Student: What surface does this 91-residue minibinder cover on its target, a GIY-YIG domain-containing protein from Dehalococcoides mccartyi?

Target: MEVPACDYYQIKIADSGVKCIAVNGKSAQHFSRPVTLNKLPRLYVVKNVRDIYYVGITTQSITSRLQSGFSAQGEQGYHGYKWKTLDSAELLIWCFPDSTAEQMEAIEGELAYYVRKTTKNWPLFQMEIHFHKATEEERRIARSILDQCLE

Starting binder: MKPKLTEKDLKKFEKFLENLSKSVPLKVEDIKPSPKGSYYSANLKLSPNRTIRLKMYPRPESGESRIKLTDNGGWDEKIDDLIYFLVEFLN

Folding the sequences together gives this model.
Amino acid sequence: MEVPACDYYQIKIADSGVKCIAVNGKSAQHFSRPVTLNKLPRLYVVKNVRDIYYVGITTQSITSRLQSGFSAQGEQGYHGYKWKTLDSAELLIWCFPDSTAEQMEAIEGELAYYVRKTTKNWPLFQMEIHFHKATEEERRIARSILDQCLE
Amino acid sequence: MKPKLTEKDLKKFEKFLENLSKSVPLKVEDIKPSPKGSYYSANLKLSPNRTIRLKMYPRPESGESRIKLTDNGGWDEKIDDLIYFLVEFLN
């Protein structure tokens, strides 16, 4: 499994939700394919220039996933994203069209662990951490993703 | 159809928690199965004001054991011993 290309978004956060400002250094007003496709496994990282705030996975379109995380108010124990209190962030997204749910969970868990080992901080707004036995390939992918986040 | 948890699974979970509490300064509380029987959970009390919920999925039909930790208080260095134990356990 190769590490897919990253879609690098800049976003603003307001009471009405998340607004796209740019993608890959170019002004953009909307999320676009492939991050808007449904049923496509993806990993995403929320960060600023210094800190990693959050690591997540989803198969939902990024638009739907963000709406769920921002609109949640404790229904069925789900309180939504802690990072919804930010004014702006960088949102990095990797789409993995051929990955299983188990592979995505393993990569997510390894990435969170490597964030701690490398930066000396857990993702600052992370509430859940998953631990899953990971293959060497999944560990390699997680390290590569972290390198991209820290460039 | 996923298989339900057995008494052998409970004994394994209890042994895991015993080993964890010997290695990490915490108190294990409220050991119980999930309502649908797909995982066991326990509360890990690290201090009077800090409790982490642990879930363990001991049915490895898909080829994995999974552990999920939840903590609304944020993740900091105070949980490092717990995390190191879990990483060692799974590898």
């Amino acid at each position: 499994m190769e590490v897919p290309a990253c879609d690098y978004y800049q976003i603003k956060i307001a009471d009405s939700g998340v607004k796209c400002i740019a993608v890959n250094g170019k002004s953009a007003q909307h999320f676009s394919r492939p991050v808007t496709l449904n049923k496509l496994p993806r990993l995403y990282v929320v960060k600023n220039v210094r800190d990693i705030y959050y690591v997540g996975i989803t198969t939902q379109s990024i638009t739907s996933r963000l709406q769920s995380g921002f609109s949640a108010q404790g229904e069925q124990g789900y309180h939504g994203y802690k990072w919804k209190t930010l004014d702006s962030a960088e949102l990095l997204i990797w789409c993995f069209p051929d990955s299983t749910a188990e592979q995505m969970e393993a990569i997510e868990g390894e990435l969170a662990y490597y964030v701690r080992k490398t930066t000396k901080n857990w993702p600052l707004f992370q509430m859940e951490i998953h631990f899953h036995k990971a293959t060497e390939e999944e560990r390699r992918i997680a390290r590569s993703i972290l390198d991209q986040c820290l460039e | 159809m996923k298989p339900k948890l057995t008494e052998k699974d409970l004994k394994k979970f209890e042994k895991f928690l015993e080993n964890l509490s010997k290695s990490v300064p915490l108190k294990v509380e409220d050991i119980k199965p999930s309502p649908k029987g797909s995982y066991y959970s326990a509360n890990l009390k690290l201090s009077p004001n800090r409790t982490i919920r642990l879930k363990m999925y001991p049915r490895p039909e898909s080829g994995e054991s999974r552990i999920k930790l939840t903590d609304n208080g944020g993740w900091d260095e105070k949980i490092d011993d717990l995390i190191y134990f879990l990483v060692e356990f799974l590898n």

Tutor: It covers the target's strand from Glu128 to Phe131, nearby loops including Trp122, and a helix bearing Tyr113 and Arg116. The binder's fourth strand pairs with that strand, with its second helix alongside. All structures and binding changes here are computed, and none is confirmed by measurement.

Student: Taking that binder as the reference, do tryptophan in place of Glu64 and asparagine in place of Glu77 damage the interface?

Tutor: No, predicted binding holds, and the reference stays. Strand position 64 sheds a like charge near the target's Glu102, but tryptophan finds no steady partner. Helical Asn77 hydrogen-bonds to the target's Arg116, while some strand packing disappears.

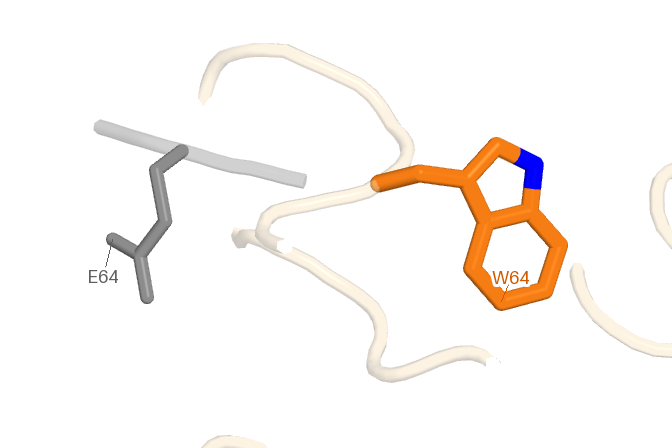
Tryptophan in place of Glu64, with old side chains gray, new ones orange and target residues blue, though none is near enough to draw here. Here and below, any dashes link polar atoms that lie close in one sampled model; the discussion ignores those that don't recur across predictions.

Student: Do leucine in place of Asp71 and phenylalanine in place of Leu90 make a weaker binder?

Tutor: No, modelled binding is about the same, so neither is kept. Loop position 71 retains its backbone bond to the target's Met127. Helical Phe90 adds the target's Lys133 to leucine's partners, Phe131 and His132, without evident benefit.

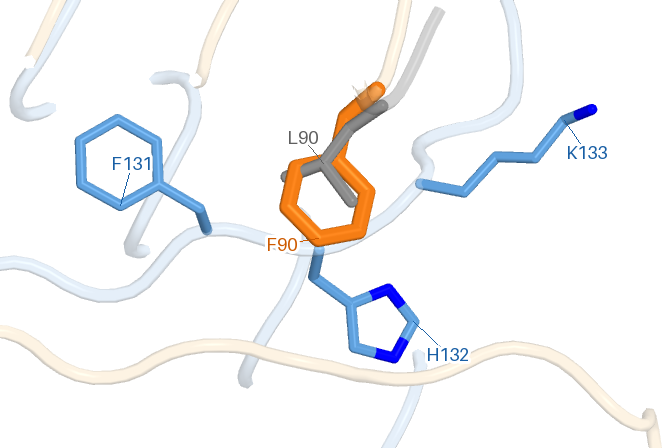
Phenylalanine in place of Leu90, with the target's Phe131, His132 and Lys133.

Student: True or false: tyrosine in place of Arg66 strengthens binding.

Tutor: True, predicted binding improves, and this becomes the reference. This strand position gives up a salt bridge to the target's Glu105 but still rests against His132, which may suit an aromatic ring. The binder's Leu69 also gains packing against the target's Ile129.

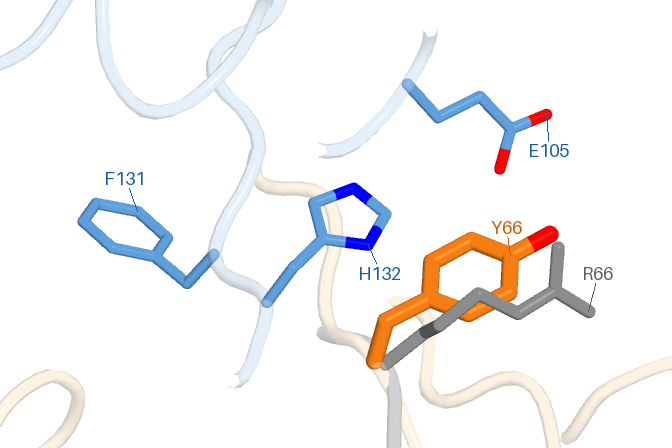
Tyrosine in place of Arg66, with the target's Glu105, Phe131 and His132.

Student: What happens with valine in place of Ile67 and serine in place of Ile79?

Tutor: Predicted binding falls sharply. Val67 keeps the backbone bond to the target's Phe131, and helical Ser79 grazes Trp122 much as isoleucine does. These contacts explain little; the smaller side chains may support the binder's own core less well.

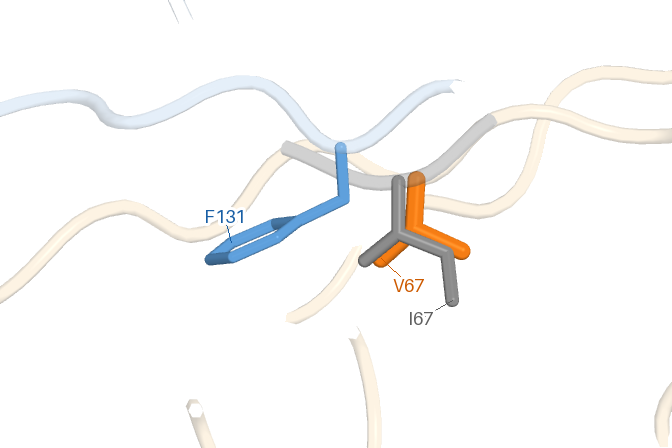
Valine in place of Ile67, with the target's Phe131.

Student: Do lysine in place of Arg59 and arginine in place of Glu64 impair binding?

Tutor: Yes, in the model, and the pose shifts. On the third strand, Lys59 loses arginine's packing on the target's Glu102 and hydrogen bond to His132. Arg64 trades the reference's salt bridge with the target's Lys133 for bridges to Glu102 and Glu138, apparently without compensating.

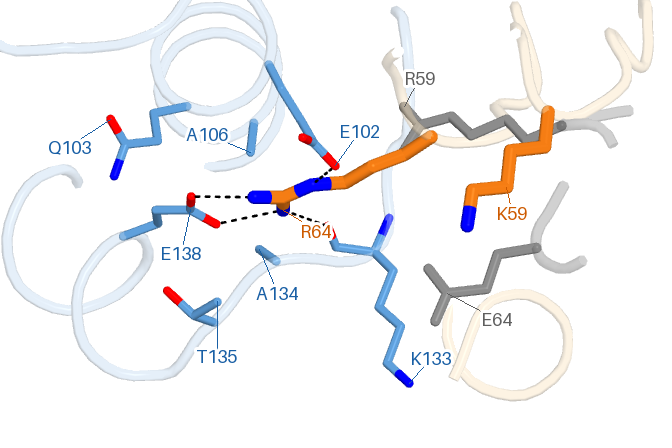
Arginine in place of Glu64 and lysine in place of Arg59, with target residues including Glu102, Lys133 and Glu138.

Student: How would histidine in place of both Arg59 and Lys68 change engagement?

Tutor: It is predicted to weaken, again with a shifted pose. His59 has no steady partner, and strand residue His68 keeps the target's His130 but loses Glu128. Both designs lacking Arg59 move, suggesting that its reach and hydrogen bonding help position the binder.

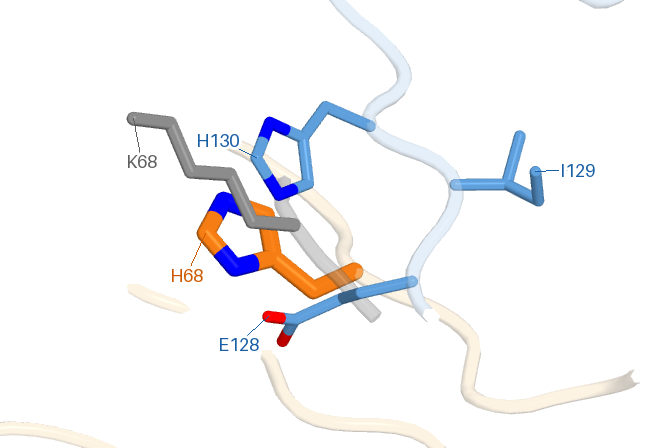
Histidine in place of Lys68, with the target's Glu128, Ile129 and His130.

Student: Can you tell me whether histidine in place of Tyr66 and tryptophan in place of Leu90 damage the interface?

Tutor: Yes, predicted binding suffers badly. His66 no longer rests on the target's His132, and Trp90 loses both Phe131 and His132. Tryptophan may be too bulky where phenylalanine fits, though either replacement could be responsible.

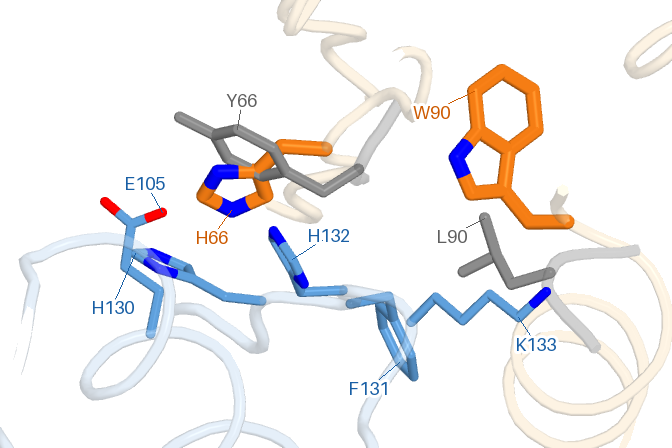
Histidine in place of Tyr66 and tryptophan in place of Leu90, with target residues including Phe131 and His132.

Student: Do glutamine in place of Asn72 and leucine in place of Trp75 make a weaker binder?

Tutor: Yes, a weaker one is predicted. In the binder's loop, Gln72 loses a backbone hydrogen bond with the target's Lys82. Leu75 keeps tryptophan's packing partners, including the target's Trp122 and Ile129, but lacks its hydrogen bond to Met127.

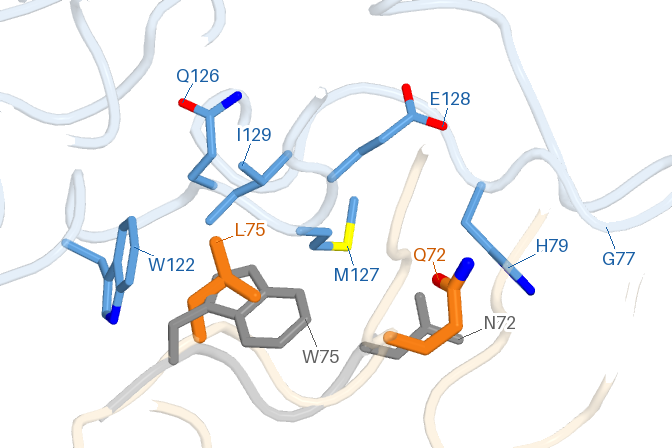
Leucine in place of Trp75 and glutamine in place of Asn72, with target residues including Trp122, Gln126, Met127 and Ile129.

Student: True or false: methionine in place of Asp71 strengthens binding.

Tutor: False; computed binding gets weaker. The backbone bond to the target's Met127 survives, but the binder's Asn72 and Trp75 each lose a hydrogen bond. Methionine may unsettle this loop, though the earlier tolerance of leucine argues against a simple need for charge.

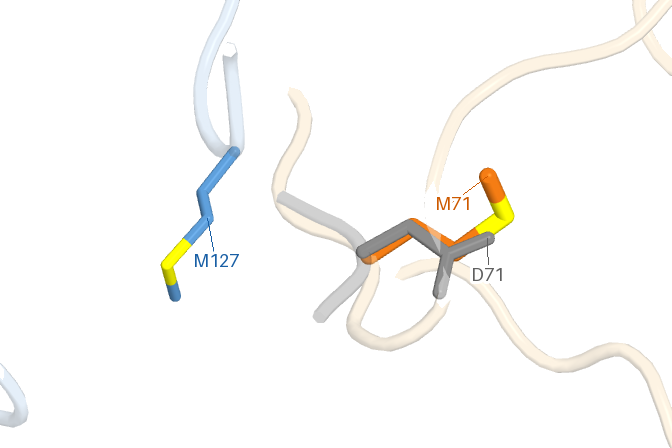
Methionine in place of Asp71, with the target's Met127.

Student: Suppose we introduce aspartate in place of Trp75 and tyrosine in place of Asn91. What happens?

Tutor: Predicted binding decreases. Asp75 abandons tryptophan's contacts and only brushes the target's Asn121. Terminal Tyr91 exchanges a hydrogen bond to the target's Arg139 for bonds to Glu110 and Ala134. The two effects cannot be separated.

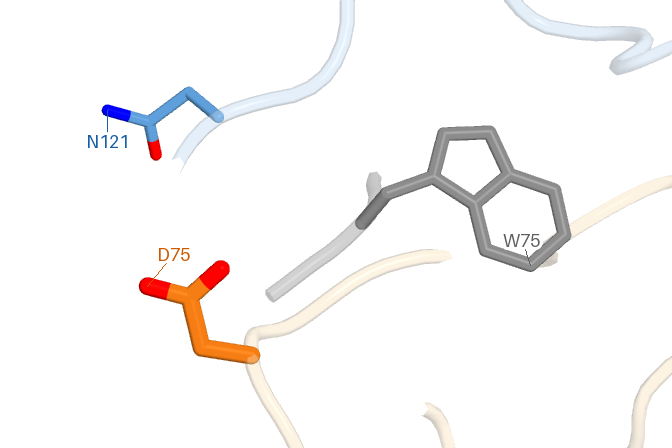
Aspartate in place of Trp75, with the target's Asn121.

Student: Do alanine in place of Ile83 and aspartate in place of Tyr84 impair binding?

Tutor: No, they improve predicted binding, giving a new reference. On the helix, Ala83 still touches the target's Tyr113, Trp122 and Phe131. Tyr84 has no steady partner in the previous reference, whereas Asp84 hydrogen-bonds to the target's Tyr113 and forms a salt bridge with Lys117. Charge pairing and a closer fit may both contribute.

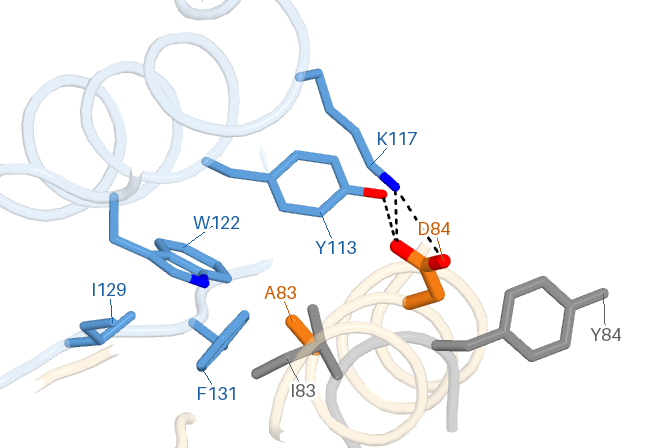
Alanine in place of Ile83 and aspartate in place of Tyr84, with target residues including Tyr113, Lys117, Trp122 and Phe131.

Student: How would methionine in place of Leu69 and valine in place of Glu77 change engagement?

Tutor: It weakens greatly in the prediction. Strand residue Met69 retains leucine's contacts with the target's Ile129 and Phe131, while Val77 loses a faint touch on Arg116. The intervening loop loses contacts with the target's Trp122, Gln126 and Met127, so the harm may be indirect.

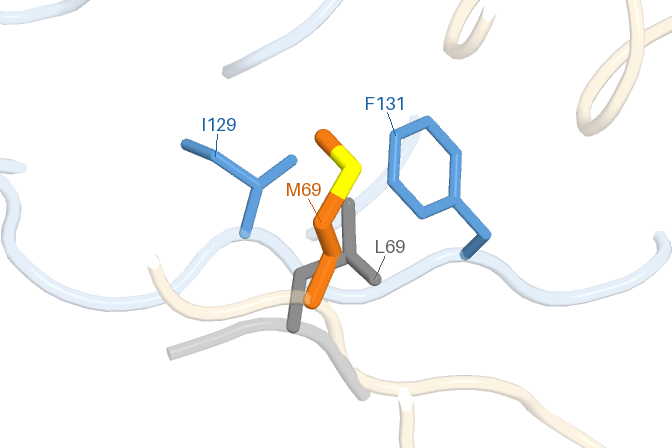
Methionine in place of Leu69, with the target's Ile129 and Phe131.

Student: Would aspartate in place of Glu64 and arginine in place of Trp75 damage the interface?

Tutor: No, binding is predicted to benefit, and this becomes the reference. Asp64 keeps the salt bridge to the target's Lys133. Arg75 gives up tryptophan's packing, but the binder's Gly74 and Asp76 gain backbone hydrogen bonds with the target's Arg116, and Ile67 packs against Phe131. A rearranged loop may make up for the lost ring.

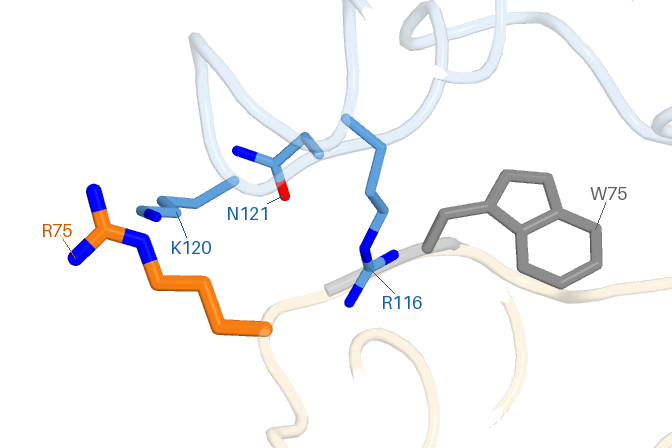
Arginine in place of Trp75, with the target's Arg116, Lys120 and Asn121.

Student: Do isoleucine in place of Lys68 and tyrosine in place of Asn72 make a weaker binder?

Tutor: Yes, according to the model. Ile68 still touches the target's Glu128 and His130, and Tyr72 firms up a light contact with Met127. However, the positive charge beside Glu128 is gone, as is the binder's Ile67 packing on Phe131, and either could matter.

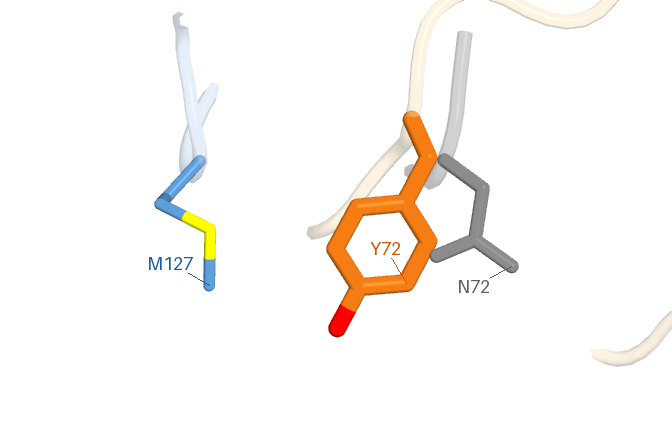
Tyrosine in place of Asn72, with the target's Met127.

Student: True or false: serine in place of Lys68 and leucine in place of Ile79 strengthen binding.

Tutor: False; expected binding weakens. Ser68 adds a hydrogen bond to the target's Glu128, and Leu79 keeps isoleucine's contacts with Arg116 and Trp122, but the binder's Ile67 again loses its packing. Lysine's charge may suit position 68, although no design replaces it alone.

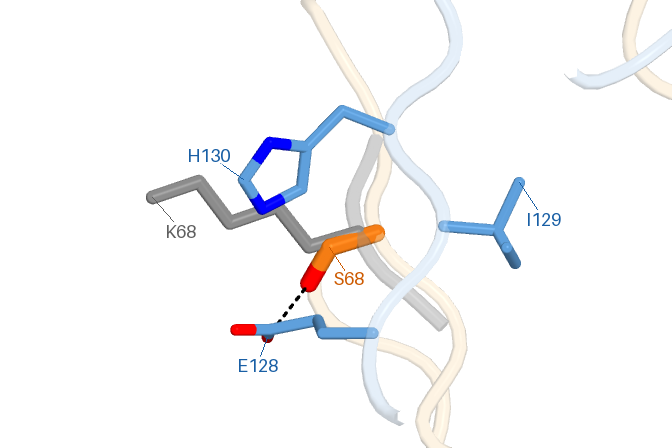
Serine in place of Lys68, with the target's Glu128, Ile129 and His130.

Student: What happens with leucine in place of Asp71 and aspartate in place of Ala83?

Tutor: Predicted binding drops steeply, and the binder cannot be placed reliably. Aspartate probably buries a charge among the target's Tyr113, Trp122 and Phe131, where alanine fits. Leucine is tolerated in an earlier design, but Asp71 now hydrogen-bonds to the target's Trp122, so losing it may also hurt.

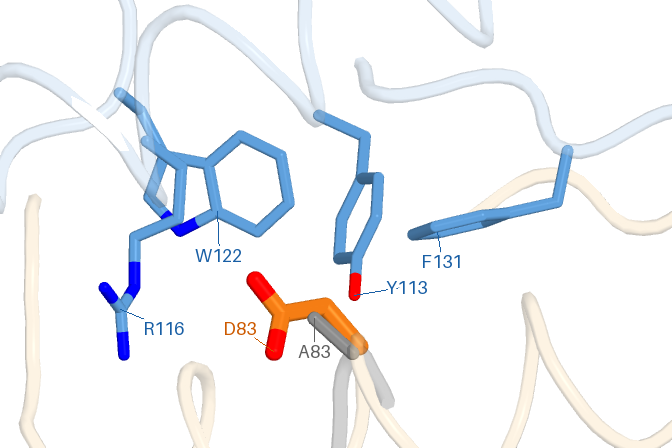
Aspartate in place of Ala83, with the target's Tyr113, Arg116, Trp122 and Phe131.

Student: Which design is best overall?

Tutor: The one carrying Asp64, Tyr66, Arg75, Ala83 and Asp84. It has a confidently modelled interface and far better predicted binding than the start.

Final binder: MKPKLTEKDLKKFEKFLENLSKSVPLKVEDIKPSPKGSYYSANLKLSPNRTIRLKMYPRPESGDSYIKLTDNGGRDEKIDDLADFLVEFLN

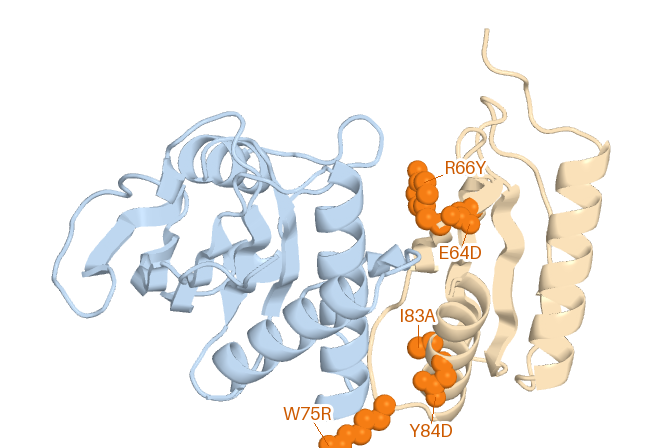
The final complex, with the target pale blue, the binder pale orange and side chains differing from the start as orange spheres.

Student: So what does this target want from a binder?

Tutor: The predictions favor backbone pairing of binder positions 67, 69 and 71 with the target's Phe131, Ile129 and Met127. Its aromatic patch of Tyr113, Trp122 and Phe131 suits nonpolar side chains: the binder's Ile67, Leu69, Ile79, Ala83, Leu86, Val87 and Leu90. Tyr66 is favored against the target's His132.

Around that patch, they favor complementary charges: binder aspartates at 64, 80 and 84 facing the target's Lys133, Arg116 and Lys117, and binder Arg59 and Lys68 near its Glu105 and Glu128. The loop can do without Trp75 when its backbone engages the target's Arg116.

They disfavor methionine at 71 and, less certainly because these come from paired replacements, charge at 83, tryptophan at 90, methionine at 69, smaller residues at 67 and 79, and removing Arg59 or Lys68.